# Antibody swaps against a DUF423 domain-containing protein

An arginine stands out at this site on the DUF423 domain-containing protein from Neoptera. It sits in a helix beside a lysine, with a polar loop and several hydrophobic helix residues nearby. The binder is an antibody Fv.

Target sequence: MSSGEVSGVGSFFNYVLFTNPITTSTTNALFSLTGISSITPKSETRIIQMAPDPLWKLAGNSGYLVKAAGASGALAVILGAYGAHTILPDKEKDEATKRAFQTANTYHSMHSLALLGAPLCRYPALTGGLMSLGIFMFCGTIYYAAVTGDNRLRKLTPVGGTCFILGWLSMVL

Starting design: VH: QVQLQESGAEVMKPGASVKISCKATGYSITGYNTEWMKQRPGGGLEYIGEIFAQQGIIYYNEKFKGKATFTADTSSNTAYMQLSSLTSEDSAVYYCARDDFFTSYWGQGTTLTVSS VL: DIELTQSPATLSVTPGDSVSLSCRASQSVKKAVHWYQQKSHEPPRLLIKYTDYLQSGIPSRFSGSGSGTDFTLSINSVETEDFGMYFCGQEKQVVITFGGGTKLEIK

This is the structural model for those sequences.
Amino acid sequence: MSSGEVSGVGSFFNYVLFTNPITTSTTNALFSLTGISSITPKSETRIIQMAPDPLWKLAGNSGYLVKAAGASGALAVILGAYGAHTILPDKEKDEATKRAFQTANTYHSMHSLALLGAPLCRYPALTGGLMSLGIFMFCGTIYYAAVTGDNRLRKLTPVGGTCFILGWLSMVL
Amino acid sequence: QVQLQESGAEVMKPGASVKISCKATGYSITGYNTEWMKQRPGGGLEYIGEIFAQQGIIYYNEKFKGKATFTADTSSNTAYMQLSSLTSEDSAVYYCARDDFFTSYWGQGTTLTVSS
Amino acid sequence: DIELTQSPATLSVTPGDSVSLSCRASQSVKKAVHWYQQKSHEPPRLLIKYTDYLQSGIPSRFSGSGSGTDFTLSINSVETEDFGMYFCGQEKQVVITFGGGTKLEIK
């Protein structure tokens, strides 16, 4: 990405040829005698070439989704480590619970990346909301069941999965 | 309008395999877990396991591991349970169910008879 | 696995009586107990979810109570259509388990 400034080279040539005091004074003097303003085109509306905004600024009002993706991704790594050291070695947990935890952690990481992409979408709030709700209801419910042994929330897991599907589809809009 | 229609009764020989279907109408099987239950003569109910077809999350009760296999065909909105290596102990009525946070819906049951 | 013990195994009553069916869990299931009715040649029908949430379409004479390990299904003024089998089931753990059932029969 160019951090470029307004080009000084163009300004230098414009000064030497067109805007220096000698050229300008002579032209203005002639027009003063005729009652006509300067013949220099006053599209001296300068065209200023500005450096493109950095990508993090271009997220605009959707920058909170990048922050949310960062926080969610960090949590996914932490919960992955917790899974490897606490959930998977626990001989009292059944294998289905361990597999579900691993699936939830994979989806958590994957959809944290999807959240990172939400500001690029036509409807960032819709995509980000669906991805966030999916993480909470799919991954969160599986994590909750695995940690506590309480399966009351597992019926919400499919709703979370549906939110993920709708979130991905919303990127096509 | 939610209905679960199971395949018809089966009479099988020991050692065979059978595949029971559960066709859902009024909802998509990708939005809910499909549970499977066994009820032997005498009325006892046993949970076999469940499938979340959307992401392929499957749980089997340890008692039924190696006996039952769950699959789903989302294009036909149908869940399947295959029972392998049939014995007389597998003679029962088998139910599929959609059990969500608020309520449940059960199929009509599939009677399996395994006779030598 | 969490075992559910239902008592009594059979309950003989006259229509109009009020009855209570017991379900006891081998360990705490908090409130994750459901009650089902099953009539001959029919699938189970959910009556009460999560101990005390009466299902839509189920008469108000049915109610549930309990917490932890002891749960009760109550039927005020039993009607002739209420006779059949009643099961409790727990959903605290991934492996759902059911009680052995209570047969409610006409005296």

All structures and binding outcomes here are computer predictions, not measurements. H: and L: mark the binder's heavy and light chains, and residues without a prefix belong to the target. Numbering runs sequentially along each chain and follows no antibody scheme.

In the starting model, the arginine and lysine, R154 and K155, face H:E35, H:E50, H:D99 and L:E91. CDR-H2 lies against Y107, F138, P158 and their neighbours, while the light chain meets the loop at N151 and R152. Each trial is compared with the working design, meaning the best one so far.

## Trial 1: H:N33F

H:N33F, in CDR-H1, leaves predicted affinity about unchanged. The asparagine only grazes R154 and P158, whereas the phenylalanine rests against K155 and P158. L:A32 also gains contact with R152, but H:D99 loses its packing and backbone hydrogen bond with K155. These gains and losses may cancel, and the swap is not kept.

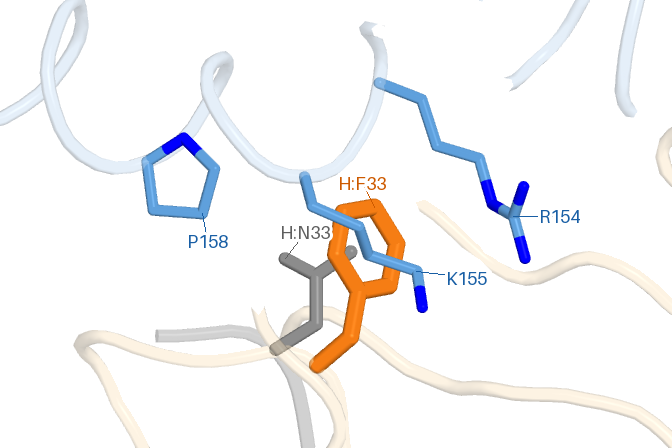
H:N33F near R154, K155 and P158, with the old side chain in gray, the new one in orange and target residues in blue. The close-ups each come from a single predicted structure, whose polar contacts are dashed; only those that persist from model to model count as bonds in the text.

## Trial 2: H:N33G

The predicted effect of H:N33G is negative. Glycine removes the side chain that brushes R154 and P158, and the variant cannot be placed reliably on the target. Lost bulk or a more flexible CDR-H1 could be responsible. The working design is unchanged.

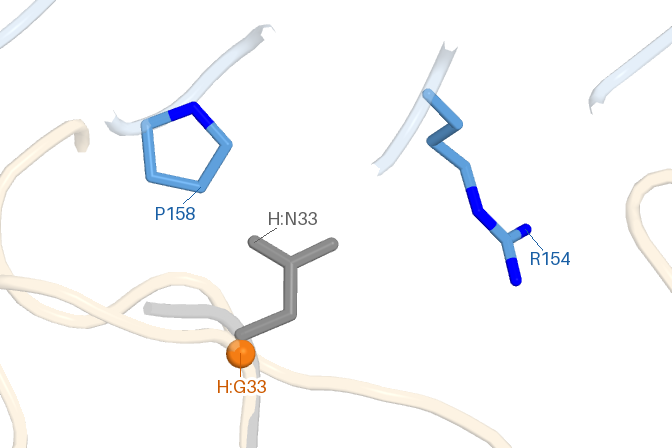
H:N33G with R154 and P158.

## Trial 3: L:Y50F

L:Y50F, in CDR-L2, scores about level with the working design. The tyrosine lies against R152 and hydrogen bonds to its backbone. Phenylalanine, lacking the hydroxyl, makes no consistent target contact, and the salt bridge from L:E91 to R154 also disappears. These interactions seem dispensable here, but with no gain the tyrosine stays.

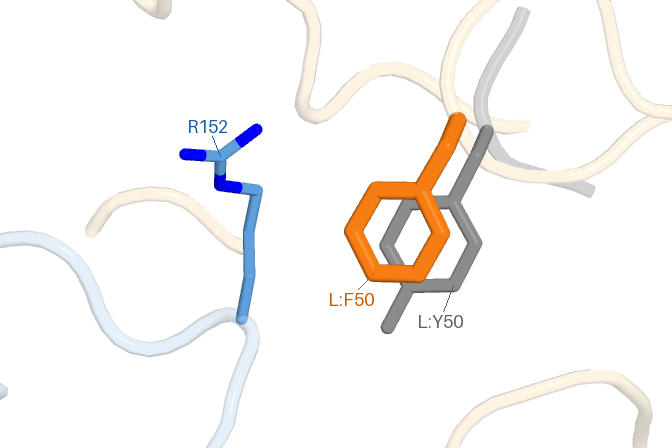
L:Y50F beside R152.

## Trial 4: H:E50K

H:E50K is predicted to destabilize the complex. This CDR-H2 glutamate forms a salt bridge with R154, and the lysine variant has no dependable pose. The charge reversal probably replaces attraction to the arginine with repulsion, and H:E50 is retained.

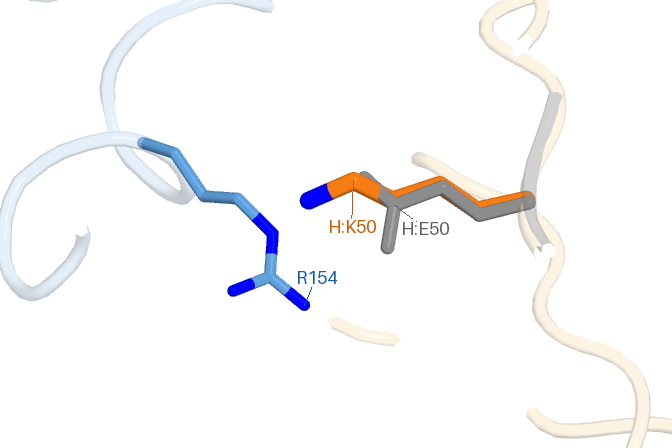
H:E50K laid onto the earlier design's pose, with R154.

## Trial 5: H:D99R

With H:D99R in CDR-H3, predicted affinity is lower. The aspartate holds K155 through a salt bridge, a backbone hydrogen bond and packing. The arginine variant's placement is uncertain, but a long, positive side chain would plausibly both crowd and repel the lysine. The swap is dropped.

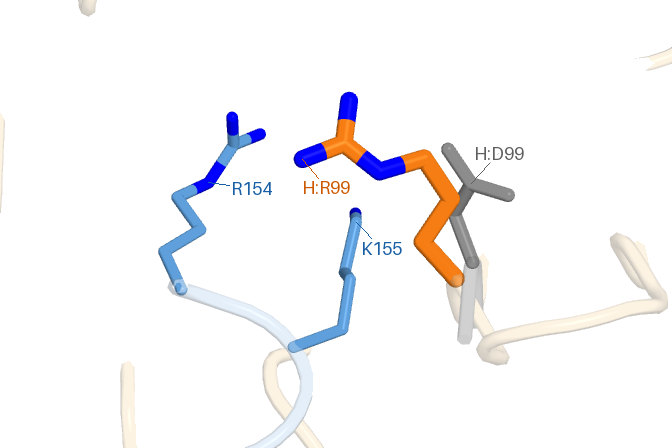
H:D99R laid onto the earlier design's pose, with R154 and K155.

## Trial 6: H:Q55A

H:Q55A, in CDR-H2, is predicted to boost binding. The glutamine lies against Y107 and F138, while alanine touches only F138, and nearby H:I57 loses its own contact with that ring. Since the gain comes with less contact, a small nonpolar group may simply fit this aromatic surface better than a long polar one. H:Q55A enters the working design.

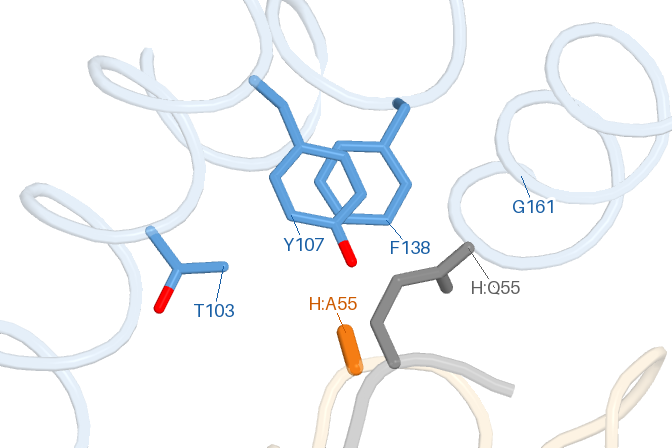
H:Q55A among T103, Y107, F138 and G161.

## Trial 7: H:Q54Y

H:Q54Y scores far below the working design. This CDR-H2 glutamine sits against G161, where the absence of a side chain lets the binder come close to the target helix. No reliable pose emerges with tyrosine, whose rigid ring may be too large for so close an approach. H:Q54 stays.

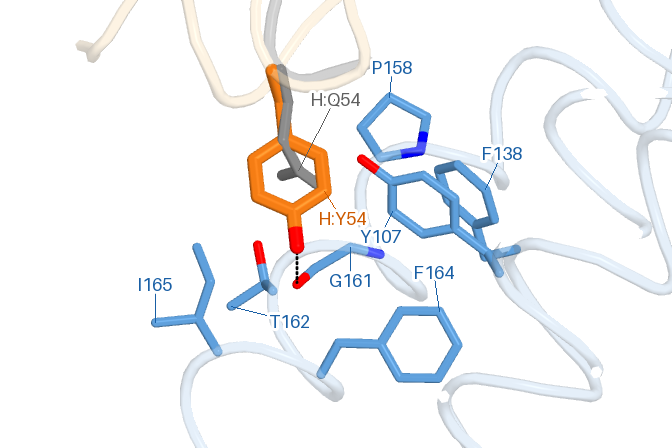
H:Q54Y with surrounding residues including F138, P158, G161, T162 and I165.

## Trial 8: L:I96M

The predicted effect of L:I96M, in CDR-L3, is neutral. Isoleucine makes only glancing contact with R154, and the more flexible methionine finds no lasting partner on the target. The position appears peripheral with either side chain, and the swap is set aside.

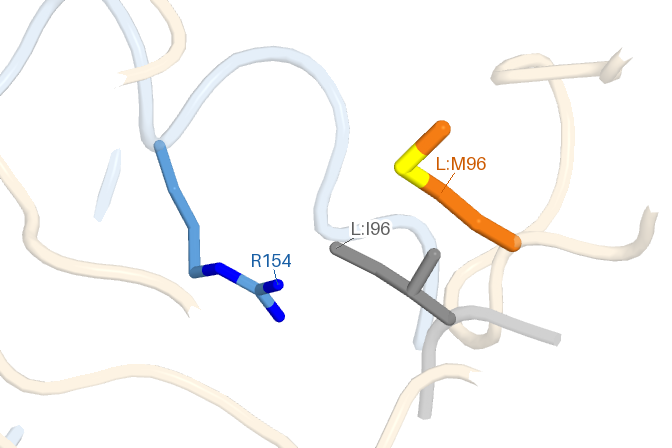
L:I96M near R154.

## Trial 9: H:F101E

H:F101E is predicted to diminish binding. In the working design, this CDR-H3 ring leans on K155. A glutamate might seem a natural partner for lysine, yet the variant has no trustworthy pose. The ring may be covering the lysine's hydrocarbon stem, and another acid could be unwelcome where acidic residues already surround the charge. The phenylalanine remains.

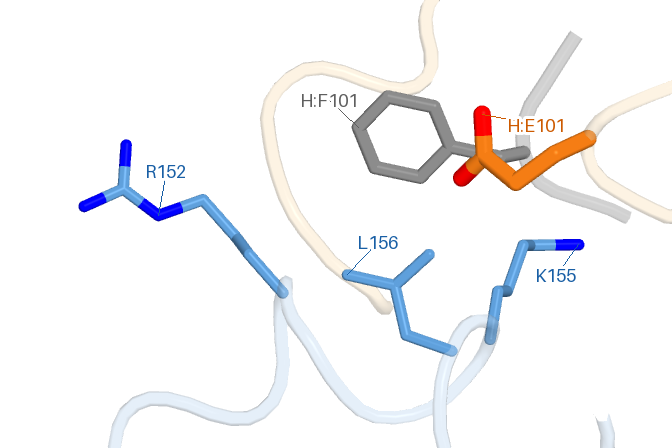
H:F101E with R152, K155 and L156.

## Trial 10: H:A55T

Predicted affinity is lower with H:A55T. Threonine keeps alanine's contact with F138 and also reaches Y107, as the original glutamine does. Both of these larger, polar side chains score below alanine, which suggests that reaching Y107 does not repay the added bulk or polarity. H:A55 is kept.

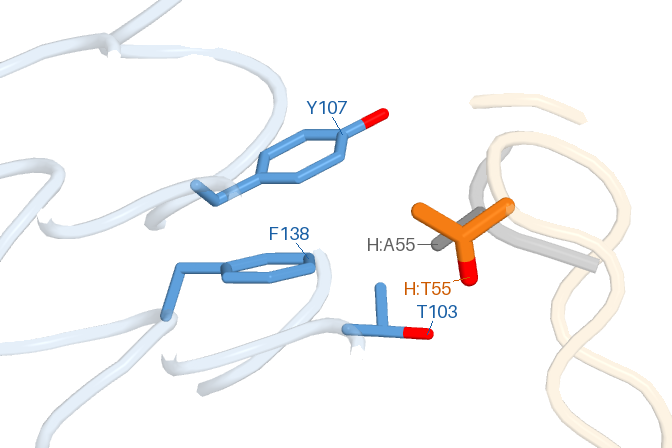
H:A55T beside T103, Y107 and F138.

## Trial 11: L:K92Y

L:K92Y, in CDR-L3, is predicted to stabilize the complex. In the working design the lysine rests against R152. Tyrosine lies across both D150 and R152, and its backbone hydrogen bonds to the backbone of N151. Broader coverage of the loop and removal of a positive charge beside the arginine may both help. The working design becomes H:Q55A+L:K92Y.

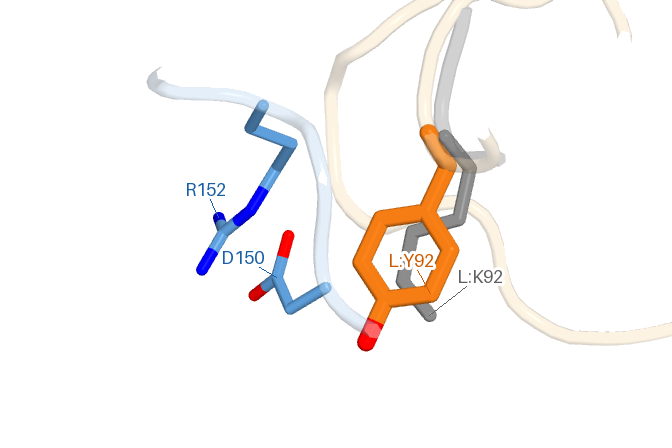
L:K92Y with D150 and R152.

## Trial 12: L:Y53F

L:Y53F makes no appreciable difference to predicted binding. Neither ring at this CDR-L2 position stays in touch with the target, so the hydroxyl probably has little to contribute. Elsewhere, H:E35 loses its salt bridge with R154 at no evident cost. The swap is not carried forward.

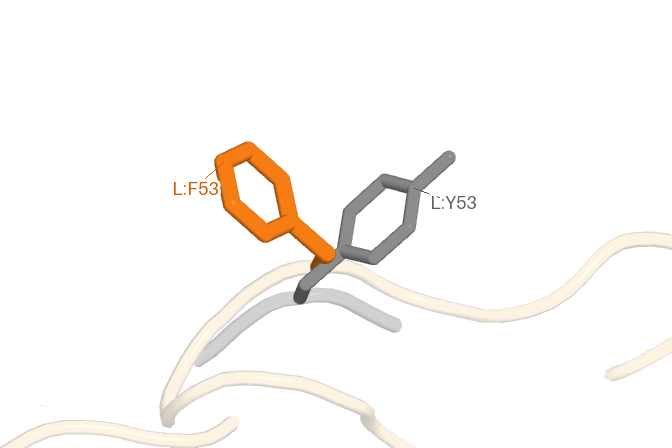
L:Y53F, with no target residue close enough to be drawn.

## Trial 13: H:I58T

H:I58T, in CDR-H2, scores below the working design. Isoleucine just brushes A96, and threonine has no persistent target contact. So small a difference does not explain the result, although the isoleucine might help support the shape of its loop. H:I58 stays.

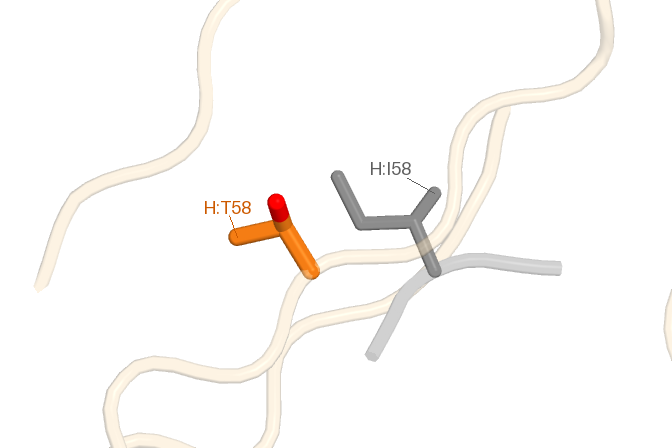
H:I58T, with no target residue near enough to appear.

## Trial 14: L:K30R

For L:K30R, in CDR-L1, the predicted effect is negative. The lysine lies against R152 despite their shared positive charge. Arginine keeps the like charge nearby but gives up the packing, which may leave the repulsion uncompensated. The bridge from H:E35 to R154 also goes, though the same loss is tolerated in trial 12. The lysine is retained.

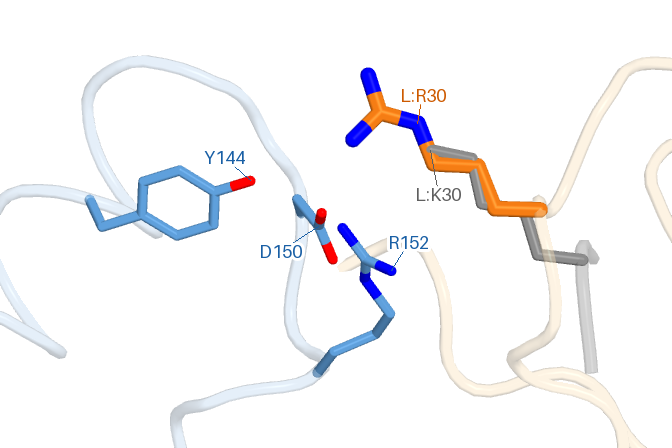
L:K30R near Y144, D150 and R152.

## Trial 15: L:E91D

Predicted affinity is higher with L:E91D, in CDR-L3. Glutamate forms salt bridges with R154 and K155, while the shorter aspartate only skims N151, R152, R154 and K155. In addition, H:E35 loses its bridge to R154, and H:D99 its packing against K155. The contacts do not account for the gain, although a shorter acid might preserve the negative charge with less crowding. The working design becomes H:Q55A+L:E91D+L:K92Y.

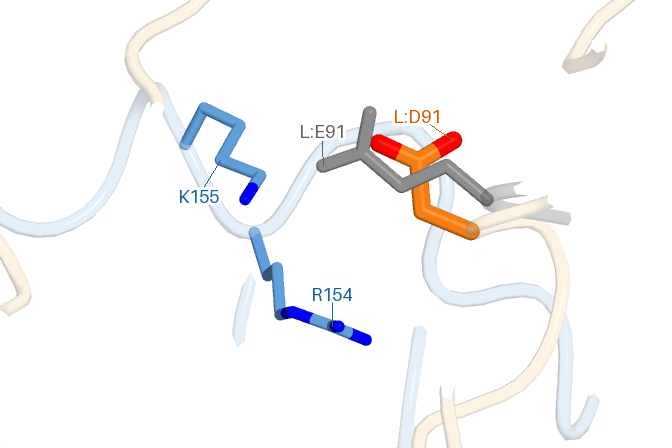
L:E91D with R154 and K155.

## Trial 16: H:N33F

H:N33F, tried again on this background, scores above the working design. Where asparagine grazes R154 and P158, the ring now settles against both. H:I57 regains F138, H:Y59 meets R154, and H:D99 recovers its packing against K155. Meanwhile, H:F52 loses contact with T157, and L:Q93 loses a backbone hydrogen bond to R154.

In trial 1, the same ring lies against K155 and H:D99 loses contacts there. The intervening swaps may allow a better placement, though none can be singled out as the cause. H:N33F is kept.

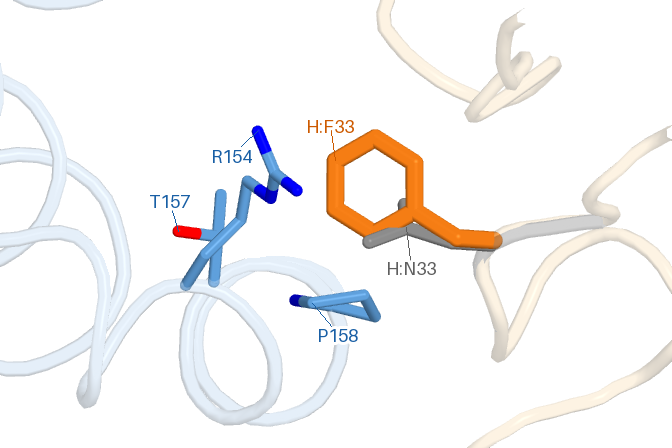
H:N33F with R154, T157 and P158.

## H:N33F+H:Q55A+L:E91D+L:K92Y

This combination is the best design overall, and its predicted affinity is far higher than that of the starting design. Its interface is modelled with confidence.

Final design: VH: QVQLQESGAEVMKPGASVKISCKATGYSITGYFTEWMKQRPGGGLEYIGEIFAQAGIIYYNEKFKGKATFTADTSSNTAYMQLSSLTSEDSAVYYCARDDFFTSYWGQGTTLTVSS VL: DIELTQSPATLSVTPGDSVSLSCRASQSVKKAVHWYQQKSHEPPRLLIKYTDYLQSGIPSRFSGSGSGTDFTLSINSVETEDFGMYFCGQDYQVVITFGGGTKLEIK

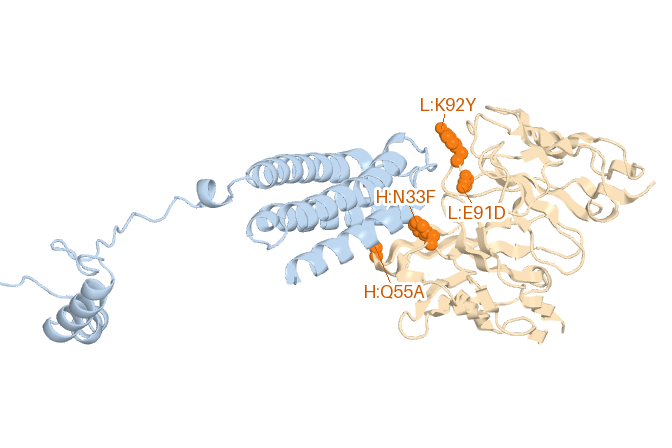
The whole final complex, with the target in pale blue, the binder in pale orange and side chains that differ from the start as orange spheres.

## What this target wants from a binder

Around R154 and K155, the predictions favor a mix of acidic and aromatic side chains. In the final model, H:E50 pairs with R154, while H:E35 and H:D99 pair with K155. H:F33 covers R154 and P158, with a benefit that depends on the rest of the design, and H:F101 lies against neighbouring L156. At L:91, aspartate is preferred to glutamate even though it gives up direct salt bridges.

On the helical surface, the predictions favor a close fit from CDR-H2. H:F52 and H:I57 supply hydrophobic contact with F138, alanine is the best of the residues tried at H:55, and H:Q54 lies along G161 and I165. At the loop from D150 to R152, they favor tyrosine over lysine at L:92.

The changes to avoid, on these predictions, are a positive charge at H:50 or H:99, glutamate at H:101, glycine at H:33, threonine at H:55 or H:58, arginine at L:30 and, above all, tyrosine at H:54. The conservative swaps tried at L:50, L:53 and L:96 are predicted to make little difference.